The surface our binder covers is built from two stretches of the target, each part helix and part loop. One mixes aromatic side chains with small polar ones, and the other sets acidic residues beside hydrophobic ones. The target is a plant very-long-chain (3R)-3-hydroxyacyl-CoA dehydratase, and the binder is an antibody Fv. Every structure and outcome here is a computer's prediction, and none comes from the bench.

The target: MPPPSNLYLFGYNSLQAFGWAIAIFRILSNFISTGSFYGGYASAGDLICLLQSVAFLEVIHGAIGLVPSGVVLPLMQWGGRTHFLLAIVRQIDEVQELPAVFITFLAWSLSEVHCIYCALSRGVVYW

The starting binder: VH: EVQLLESGGGLVQPGGSLRLTCATSGFISKYNSLSWVRQAPGKGLEWVSSYSLLSGKIYYADSVKGRFTISRDNSKSTLSLHMNSLRAEDSALYFCAKDGIGPLGPTGFDSWGQGTLVTVSS VL: DIQMTQSPSTLSASVGDRVTITCRASQSIYVYLAWYQQKPGKAPKLLIYTADTLQSGVPSRFSGSGSGTEFTLTISSLQPDDFATYYCQHHFGPRLTFGQGTKVEIK

Structure prediction before any mutation:
Amino acid sequence: MPPPSNLYLFGYNSLQAFGWAIAIFRILSNFISTGSFYGGYASAGDLICLLQSVAFLEVIHGAIGLVPSGVVLPLMQWGGRTHFLLAIVRQIDEVQELPAVFITFLAWSLSEVHCIYCALSRGVVYW
Amino acid sequence: EVQLLESGGGLVQPGGSLRLTCATSGFISKYNSLSWVRQAPGKGLEWVSSYSLLSGKIYYADSVKGRFTISRDNSKSTLSLHMNSLRAEDSALYFCAKDGIGPLGPTGFDSWGQGTLVTVSS
Amino acid sequence: DIQMTQSPSTLSASVGDRVTITCRASQSIYVYLAWYQQKPGKAPKLLIYTADTLQSGVPSRFSGSGSGTEFTLTISSLQPDDFATYYCQHHFGPRLTFGQGTKVEIK
Repeated sequence: MPPPSNLYLFGYNSLQAFGWAIAIFRILSNFISTGSFYGGYASAGDLICLLQSVAFLEVIHGAIGLVPSGVVLPLMQWGGRTHFLLAIVRQIDEVQELPAVFITFLAWSLSEVHCIYCALSRGVVYW
Repeated sequence: EVQLLESGGGLVQPGGSLRLTCATSGFISKYNSLSWVRQAPGKGLEWVSSYSLLSGKIYYADSVKGRFTISRDNSKSTLSLHMNSLRAEDSALYFCAKDGIGPLGPTGFDSWGQGTLVTVSS
Repeated sequence: DIQMTQSPSTLSASVGDRVTITCRASQSIYVYLAWYQQKPGKAPKLLIYTADTLQSGVPSRFSGSGSGTEFTLTISSLQPDDFATYYCQHHFGPRLTFGQGTKVEIK
């Protein structure tokens, strides 16, 4: 029987993967319907802000030893992405719908889904 | 195609108010912005205000902020510019304009109305 | 706000001449620049957007180039219909600015 911490991590990672998958769907649906990078933030920006903010829990997971990630690298990654997202993209209208933001959102969403899928698959195999 | 028709221009005293209306017809995407651009007699173009259909955000030039209000009535396909506290320097031909959408985002104004003349004179 | 400066303010040219108009932005607008043609008593007509993309229905003698802060509009062989005033305008961000205009006159 897996320990309660493994069930917690499975639940957390599954919810994060689901959220990032929704972000991918919104971003790609917007692009397919318009032929434009414009509207990527409007379609998924609030969701990505939420997912990224909640991802601070991953820093906490490393800090308390729940996962073997340590603290420094997860904190730097979370801080850098959150600063970019909340302080720059969310606040500055000139930047918000640029193609670079669209590409970043797509890259982050794909990366998160892939990395979480790998983590969940590893847990399932050993259980 | 897309057609824009301005109305509501006229002669008004300094400090007065005036409401311009832009009737829109044809296909306008939710990704477009609708704008007011003005041109004083013998002068260049000056952007006045924009309404983003995607976000609902409204932007004003500093010269008109606090005095002009832009609004949209989706049911009547109209864009309005309510102008208060009018000054002599607001005298101009006022155009309604629509941007285009390209792969990299908004383009320049690809559709323009004929303009409605506003004269502020005592 | 981003200031747009055009040069020259007035240009005299003959039919067949190659005409170049320059537009400078006070800060980088990347490629988000449009060019317009306006004849007296008429609304402006979009010629070029995104620095170098020709609007549908615009003759191929018009071309644009540039990025960052410096942009050019070129008319390869001036025609009688091309005597007009030309404006640049940035469309980087929600607050827009036009250049002061360049009048192209018959020499």

Heavy-chain residues take the prefix H:, light-chain residues take L:, and target residues have none. Numbering runs sequentially along each chain, without a standard antibody scheme.

At the outset, CDR-H3 lies along the target's S36, F37 and Y38, while CDR-H1 reaches N30 and T34. CDR-H2 spans from Y38 to D93, and the light chain covers D93, E94 and L98. This design is our first running best.

## Design 1: H:L104W

We begin in CDR-H3, where H:L104 rests against F37 and P99. Introducing H:L104W lowers the predicted affinity for the target.

The complex can no longer be modelled reliably, so we have no new contacts to read. Tryptophan may be too bulky for the space leucine fills. We keep the starting design.

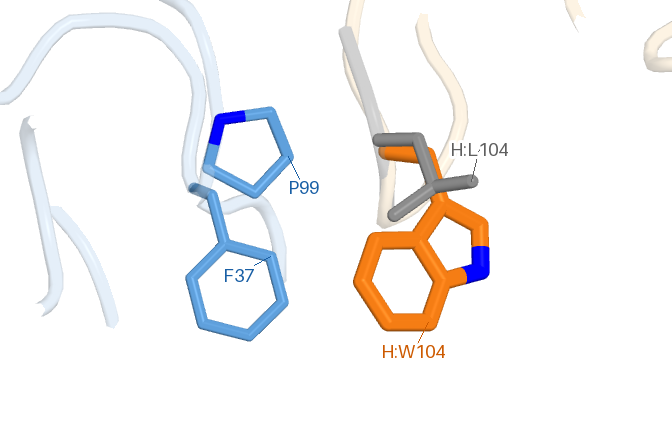
H:L104W beside F37 and P99, with the old side chain in gray, the new one in orange and target residues in blue. Throughout, dashed lines are the polar contacts of just the one model drawn; only those that persist from model to model count as bonds in the text.

## Design 2: L:F92Y

In CDR-L3, L:F92 lies against E94 and L98. Our computed verdict on L:F92Y is that it is probably a neutral change.

The tyrosine only grazes L98, and its added hydroxyl finds no hydrogen-bond partner on the target. The close fit of this ring may therefore matter little. Phenylalanine stays.

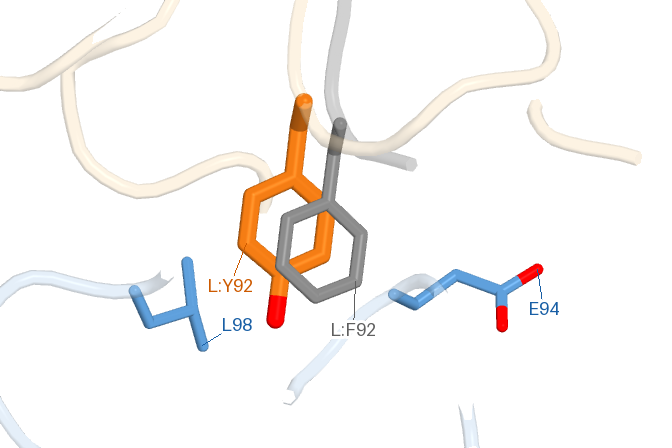
L:F92Y with the target's E94 and L98.

## Design 3: H:P103T + L:F92Q + L:G93S

H:P103, in CDR-H3, hydrogen-bonds through its backbone to S36 and to the backbone of F37. L:F92 meets E94 and L98, and L:G93 just brushes E94. With all three replaced, the variant shows a predicted loss in affinity.

No dependable binding arrangement emerges. Polar side chains may suit the neighborhood of F37 and L98 poorly, but we cannot single out any substitution. None is kept.

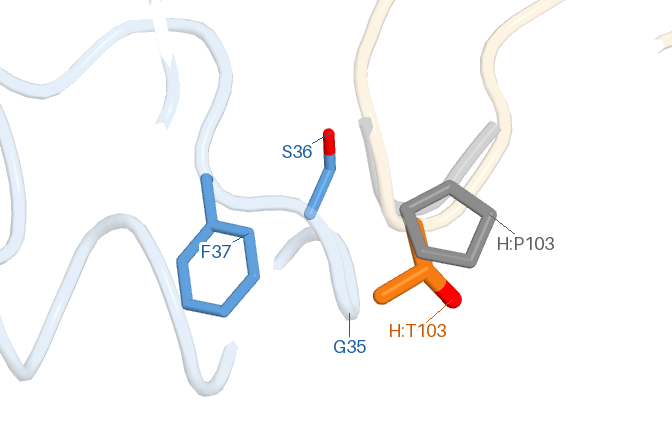
H:P103T with the target's G35, S36 and F37.

## Design 4: H:P103M

Now H:P103 changes alone, its backbone again starting out bonded to S36 and F37. If we make H:P103M, the binder is expected to hold the target far more strongly.

Methionine preserves those hydrogen bonds and adds packing against F37. Its long, flexible, nonpolar side chain suits an aromatic face, which is the likely source of the gain. This becomes the running best.

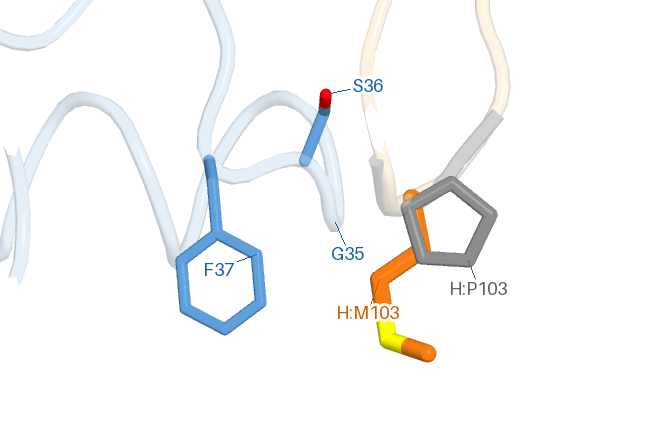
H:P103M with the target's G35, S36 and F37.

## Design 5: H:L104W

With methionine next door, H:L104 now leans only on F37. Introducing H:L104W into this background decreases the predicted affinity.

This time we can see the tryptophan touching both F37 and P99, so the contacts don't explain the loss. Accommodating the large ring may cost more than it returns. Leucine, favored in both backgrounds, stays.

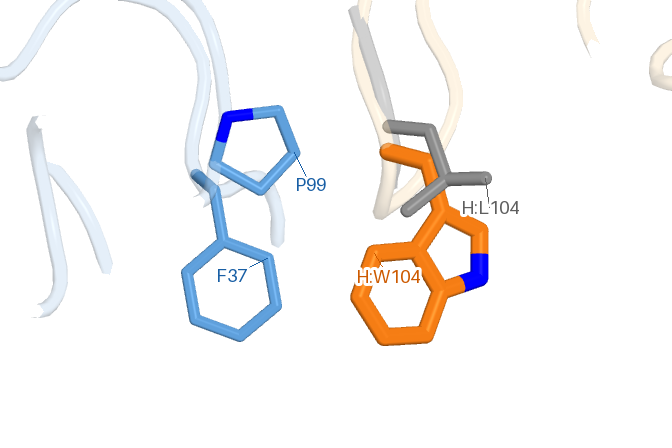
H:L104W with the target's F37 and P99.

## Design 6: H:S55K

Over in CDR-H2, H:S55 has no lasting contact with the target. The prediction for H:S55K reads as probably neutral.

Lysine is long enough to hydrogen-bond to Q96 and lie along E97. Perhaps the cost of ordering a flexible, well-hydrated side chain cancels the benefit. The running best is unchanged.

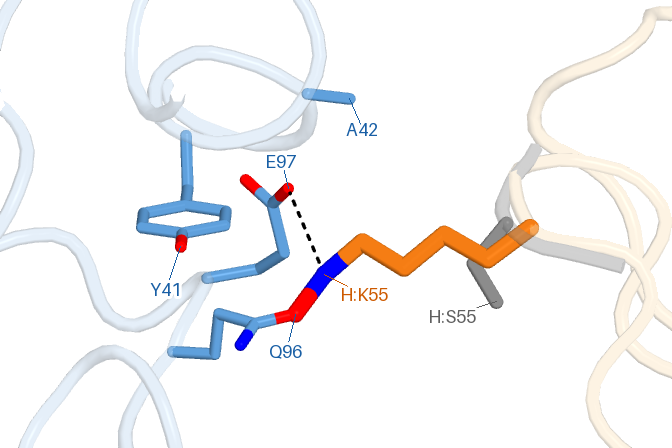
H:S55K with the target's Y41, A42, Q96 and E97.

## Design 7: L:G93R

Back in CDR-L3, L:G93 makes only glancing contact with E94. Variant L:G93R, modelled against the target, gives a loss in affinity.

Despite the acid nearby, arginine finds no stable partner. Meanwhile H:Y59 loses its hydrogen bond to D93, and L:P94 slips off that same residue. Replacing the compact, pliable glycine probably disturbs the fit around D93, so we leave it in place.

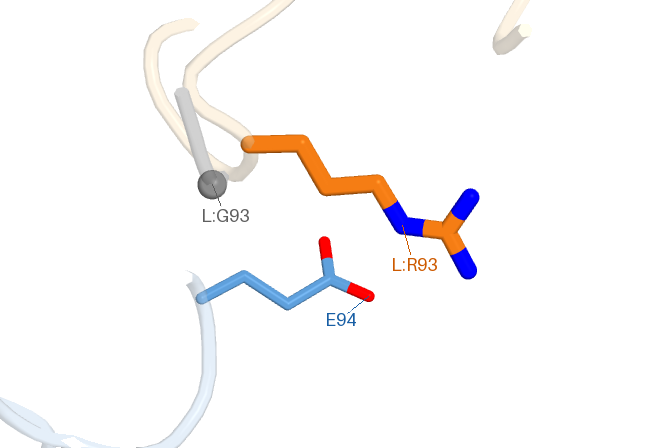
L:G93R with the target's E94.

## Design 8: H:S52K

H:S52, in CDR-H2, does not touch the target consistently. If we make H:S52K, the binder is predicted to bind less strongly.

The lysine doesn't engage the target either. H:L54 loses its packing with Y38, and both H:Y59 and L:P94 lose theirs with D93. A long, charged side chain here seems to displace the residues that form the interface. Serine stays.

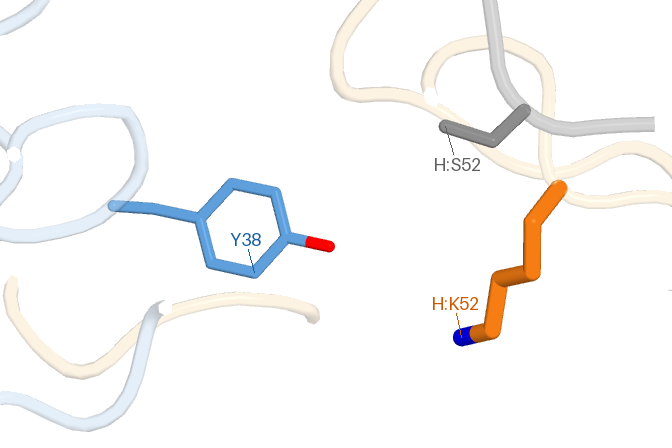
H:S52K with the target's Y38.

## Design 9: H:I101L

In CDR-H3, H:I101 sits against Y38. Introducing H:I101L increases the computed affinity.

Leucine keeps Y38 and also reaches S36. It is as large as isoleucine but branches one carbon farther from the backbone, and that shape probably fits this loop more snugly. We carry it forward with H:M103 as the running best.

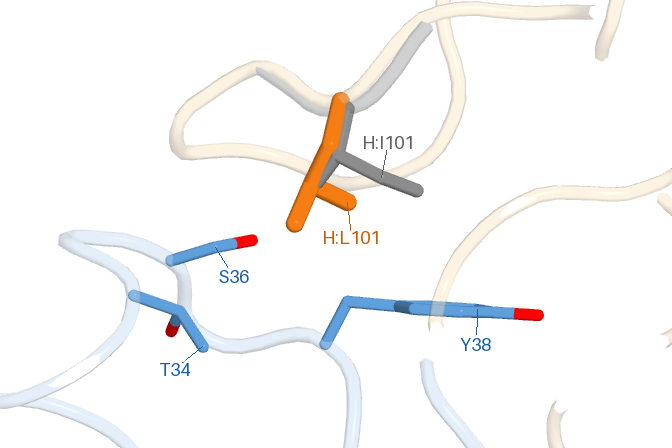
H:I101L with the target's T34, S36 and Y38.

## Design 10: H:Y31L

In CDR-H1, H:Y31 hydrogen-bonds to N30 and nestles against T34 and Y38. By the prediction, H:Y31L is probably a worse binder.

Leucine still touches T34 and Y38, but its side chain cannot hydrogen-bond to N30. That missing bond is the likeliest reason, although the flat ring may matter too. We keep tyrosine.

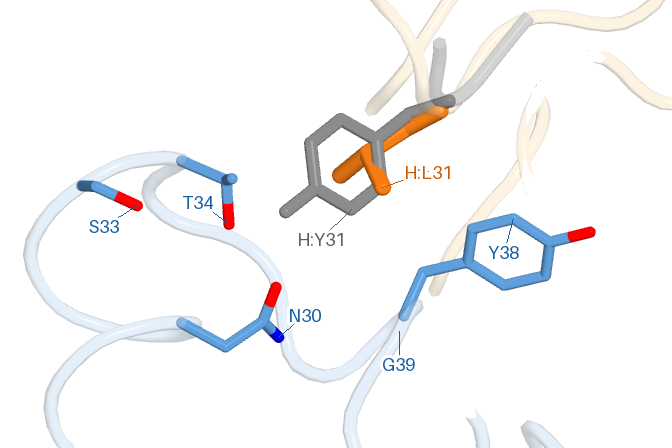
H:Y31L with the target's N30, S33, T34, Y38 and G39.

## Design 11: H:Y31S + H:P106D + L:F92I

H:Y31 engages N30, T34 and Y38, H:P106 in CDR-H3 also contacts Y38, and L:F92 rests on L98. The variant replacing all three shows a large predicted loss in affinity.

Its placement on the target is too uncertain to interpret. Shrinking one neighbor of Y38 while giving another a charge could plausibly undo the packing there, but the individual effects are unknown. The running best stands.

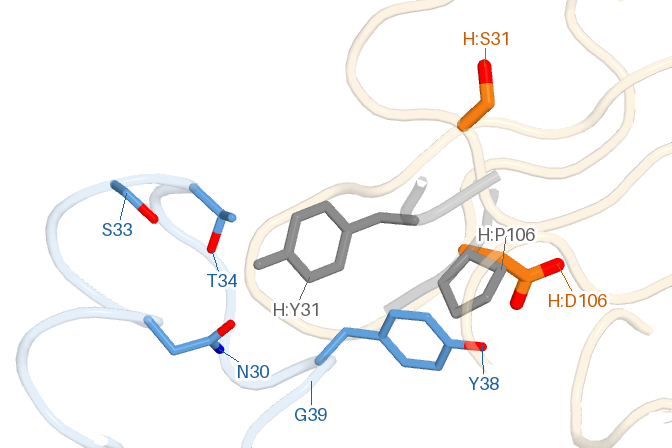
H:Y31S and H:P106D, with the variant superimposed on the earlier design's pose, near N30, S33, T34, Y38 and G39.

## Design 12: H:Y31S + H:Y59F + H:G105A

H:Y31 again starts with N30, T34 and Y38. H:Y59, in CDR-H2, lies against D93 and hydrogen-bonds to it, while H:G105, in CDR-H3, skims S36 and Y38. With these substitutions, we expect much weaker binding.

H:S31 hardly reaches the old partners, H:F59 touches D93 without a hydrogen bond, and H:A105 only brushes Y38. Packing also disappears between H:K57 and D93, and between L:F92 and L98. Losing polar anchors on both target stretches is a plausible cause, though we cannot divide the blame. All three are dropped.

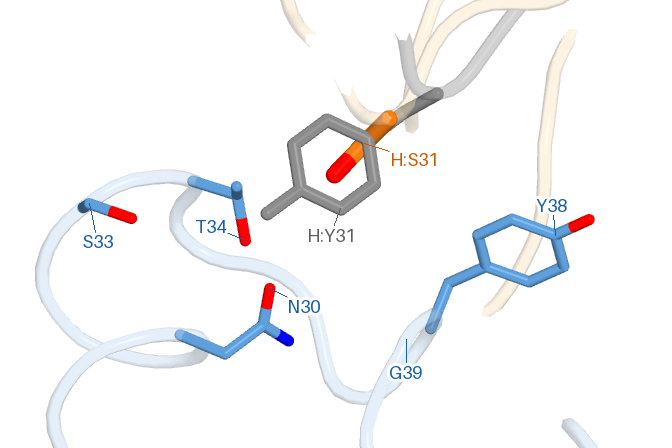
H:Y31S with the target's N30, S33, T34, Y38 and G39.

## Design 13: H:S55K + H:G56D + L:P94Y

Neither H:S55 nor its CDR-H2 neighbor H:G56 has a regular target partner, while L:P94, in CDR-L3, contacts D93 and E94. Introducing all three substitutions raises the predicted affinity.

H:K55 hydrogen-bonds to Q96 and lies along E97, now with a salt bridge to it. H:D56 stays clear of the target. L:Y94 keeps the proline's contacts and adds a hydrogen bond to Y38. Elsewhere H:L54 gains E97, while H:K57 gives up a hydrogen bond to Q96 and H:Y59 loses its packing with D93.

Since H:S55K alone was about neutral earlier, the tyrosine bridging both target stretches is an attractive explanation, but no variant isolates it. All three enter the running best.

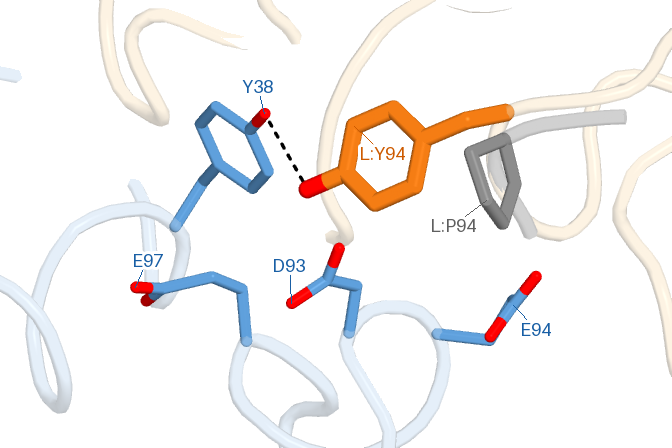
L:P94Y with the target's Y38, D93, E94 and E97.

## Design 14: H:K55L

H:K55 now has its hydrogen bond to Q96 and its packing and salt bridge with E97. The computed verdict on H:K55L is probably a neutral change.

Leucine trades those interactions for contact with D93, and L:Y94 loses touch with E94. With serine, lysine and leucine faring similarly in their comparisons, this position appears tolerant and the salt bridge dispensable. Lysine stays.

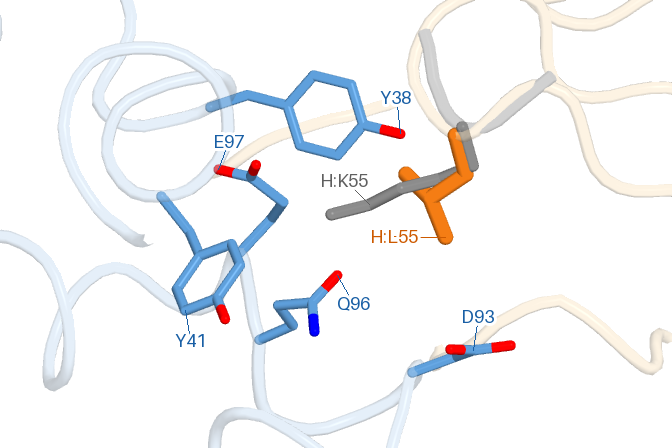
H:K55L with the target's Y38, Y41, D93, Q96 and E97.

## What this target wants

The best design overall is design 13, carrying H:S55K + H:G56D + H:I101L + H:P103M + L:P94Y. Its interface is modelled with confidence, and it is predicted to bind far better than the start.

Its sequence: VH: EVQLLESGGGLVQPGGSLRLTCATSGFISKYNSLSWVRQAPGKGLEWVSSYSLLKDKIYYADSVKGRFTISRDNSKSTLSLHMNSLRAEDSALYFCAKDGLGMLGPTGFDSWGQGTLVTVSS VL: DIQMTQSPSTLSASVGDRVTITCRASQSIYVYLAWYQQKPGKAPKLLIYTADTLQSGVPSRFSGSGSGTEFTLTISSLQPDDFATYYCQHHFGYRLTFGQGTKVEIK

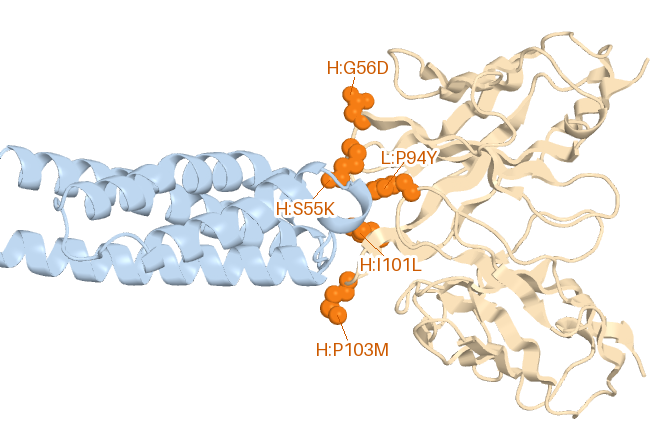
The whole final complex, with the target in pale blue, the binder in pale orange and side chains that differ from the start as orange spheres.

The predictions favor a CDR-H3 that hydrogen-bonds to S36 and F37 through the backbone of H:G102 and H:M103, and covers the loop with nonpolar side chains of moderate size. That means methionine at H:103, the largest single gain, and leucine at H:101 and H:104. H:P106 and H:L54 add to the packing around Y38.

Around that core, they favor hydrogen-bonding tyrosine at H:31 for N30. H:Y59 and H:K57 hold D93, and L:Y94 reaches Y38, though none of these was tested alone. There is more freedom at H:55, and either phenylalanine or tyrosine serves at L:92, beside L98.

The predictions argue against tryptophan at H:104, against giving up H:Y31, and against long basic side chains at H:52 or L:93, where small residues seem to preserve their neighbors' contacts. Acidic as part of this surface is, none of the single substitutions that add positive charge improves predicted binding.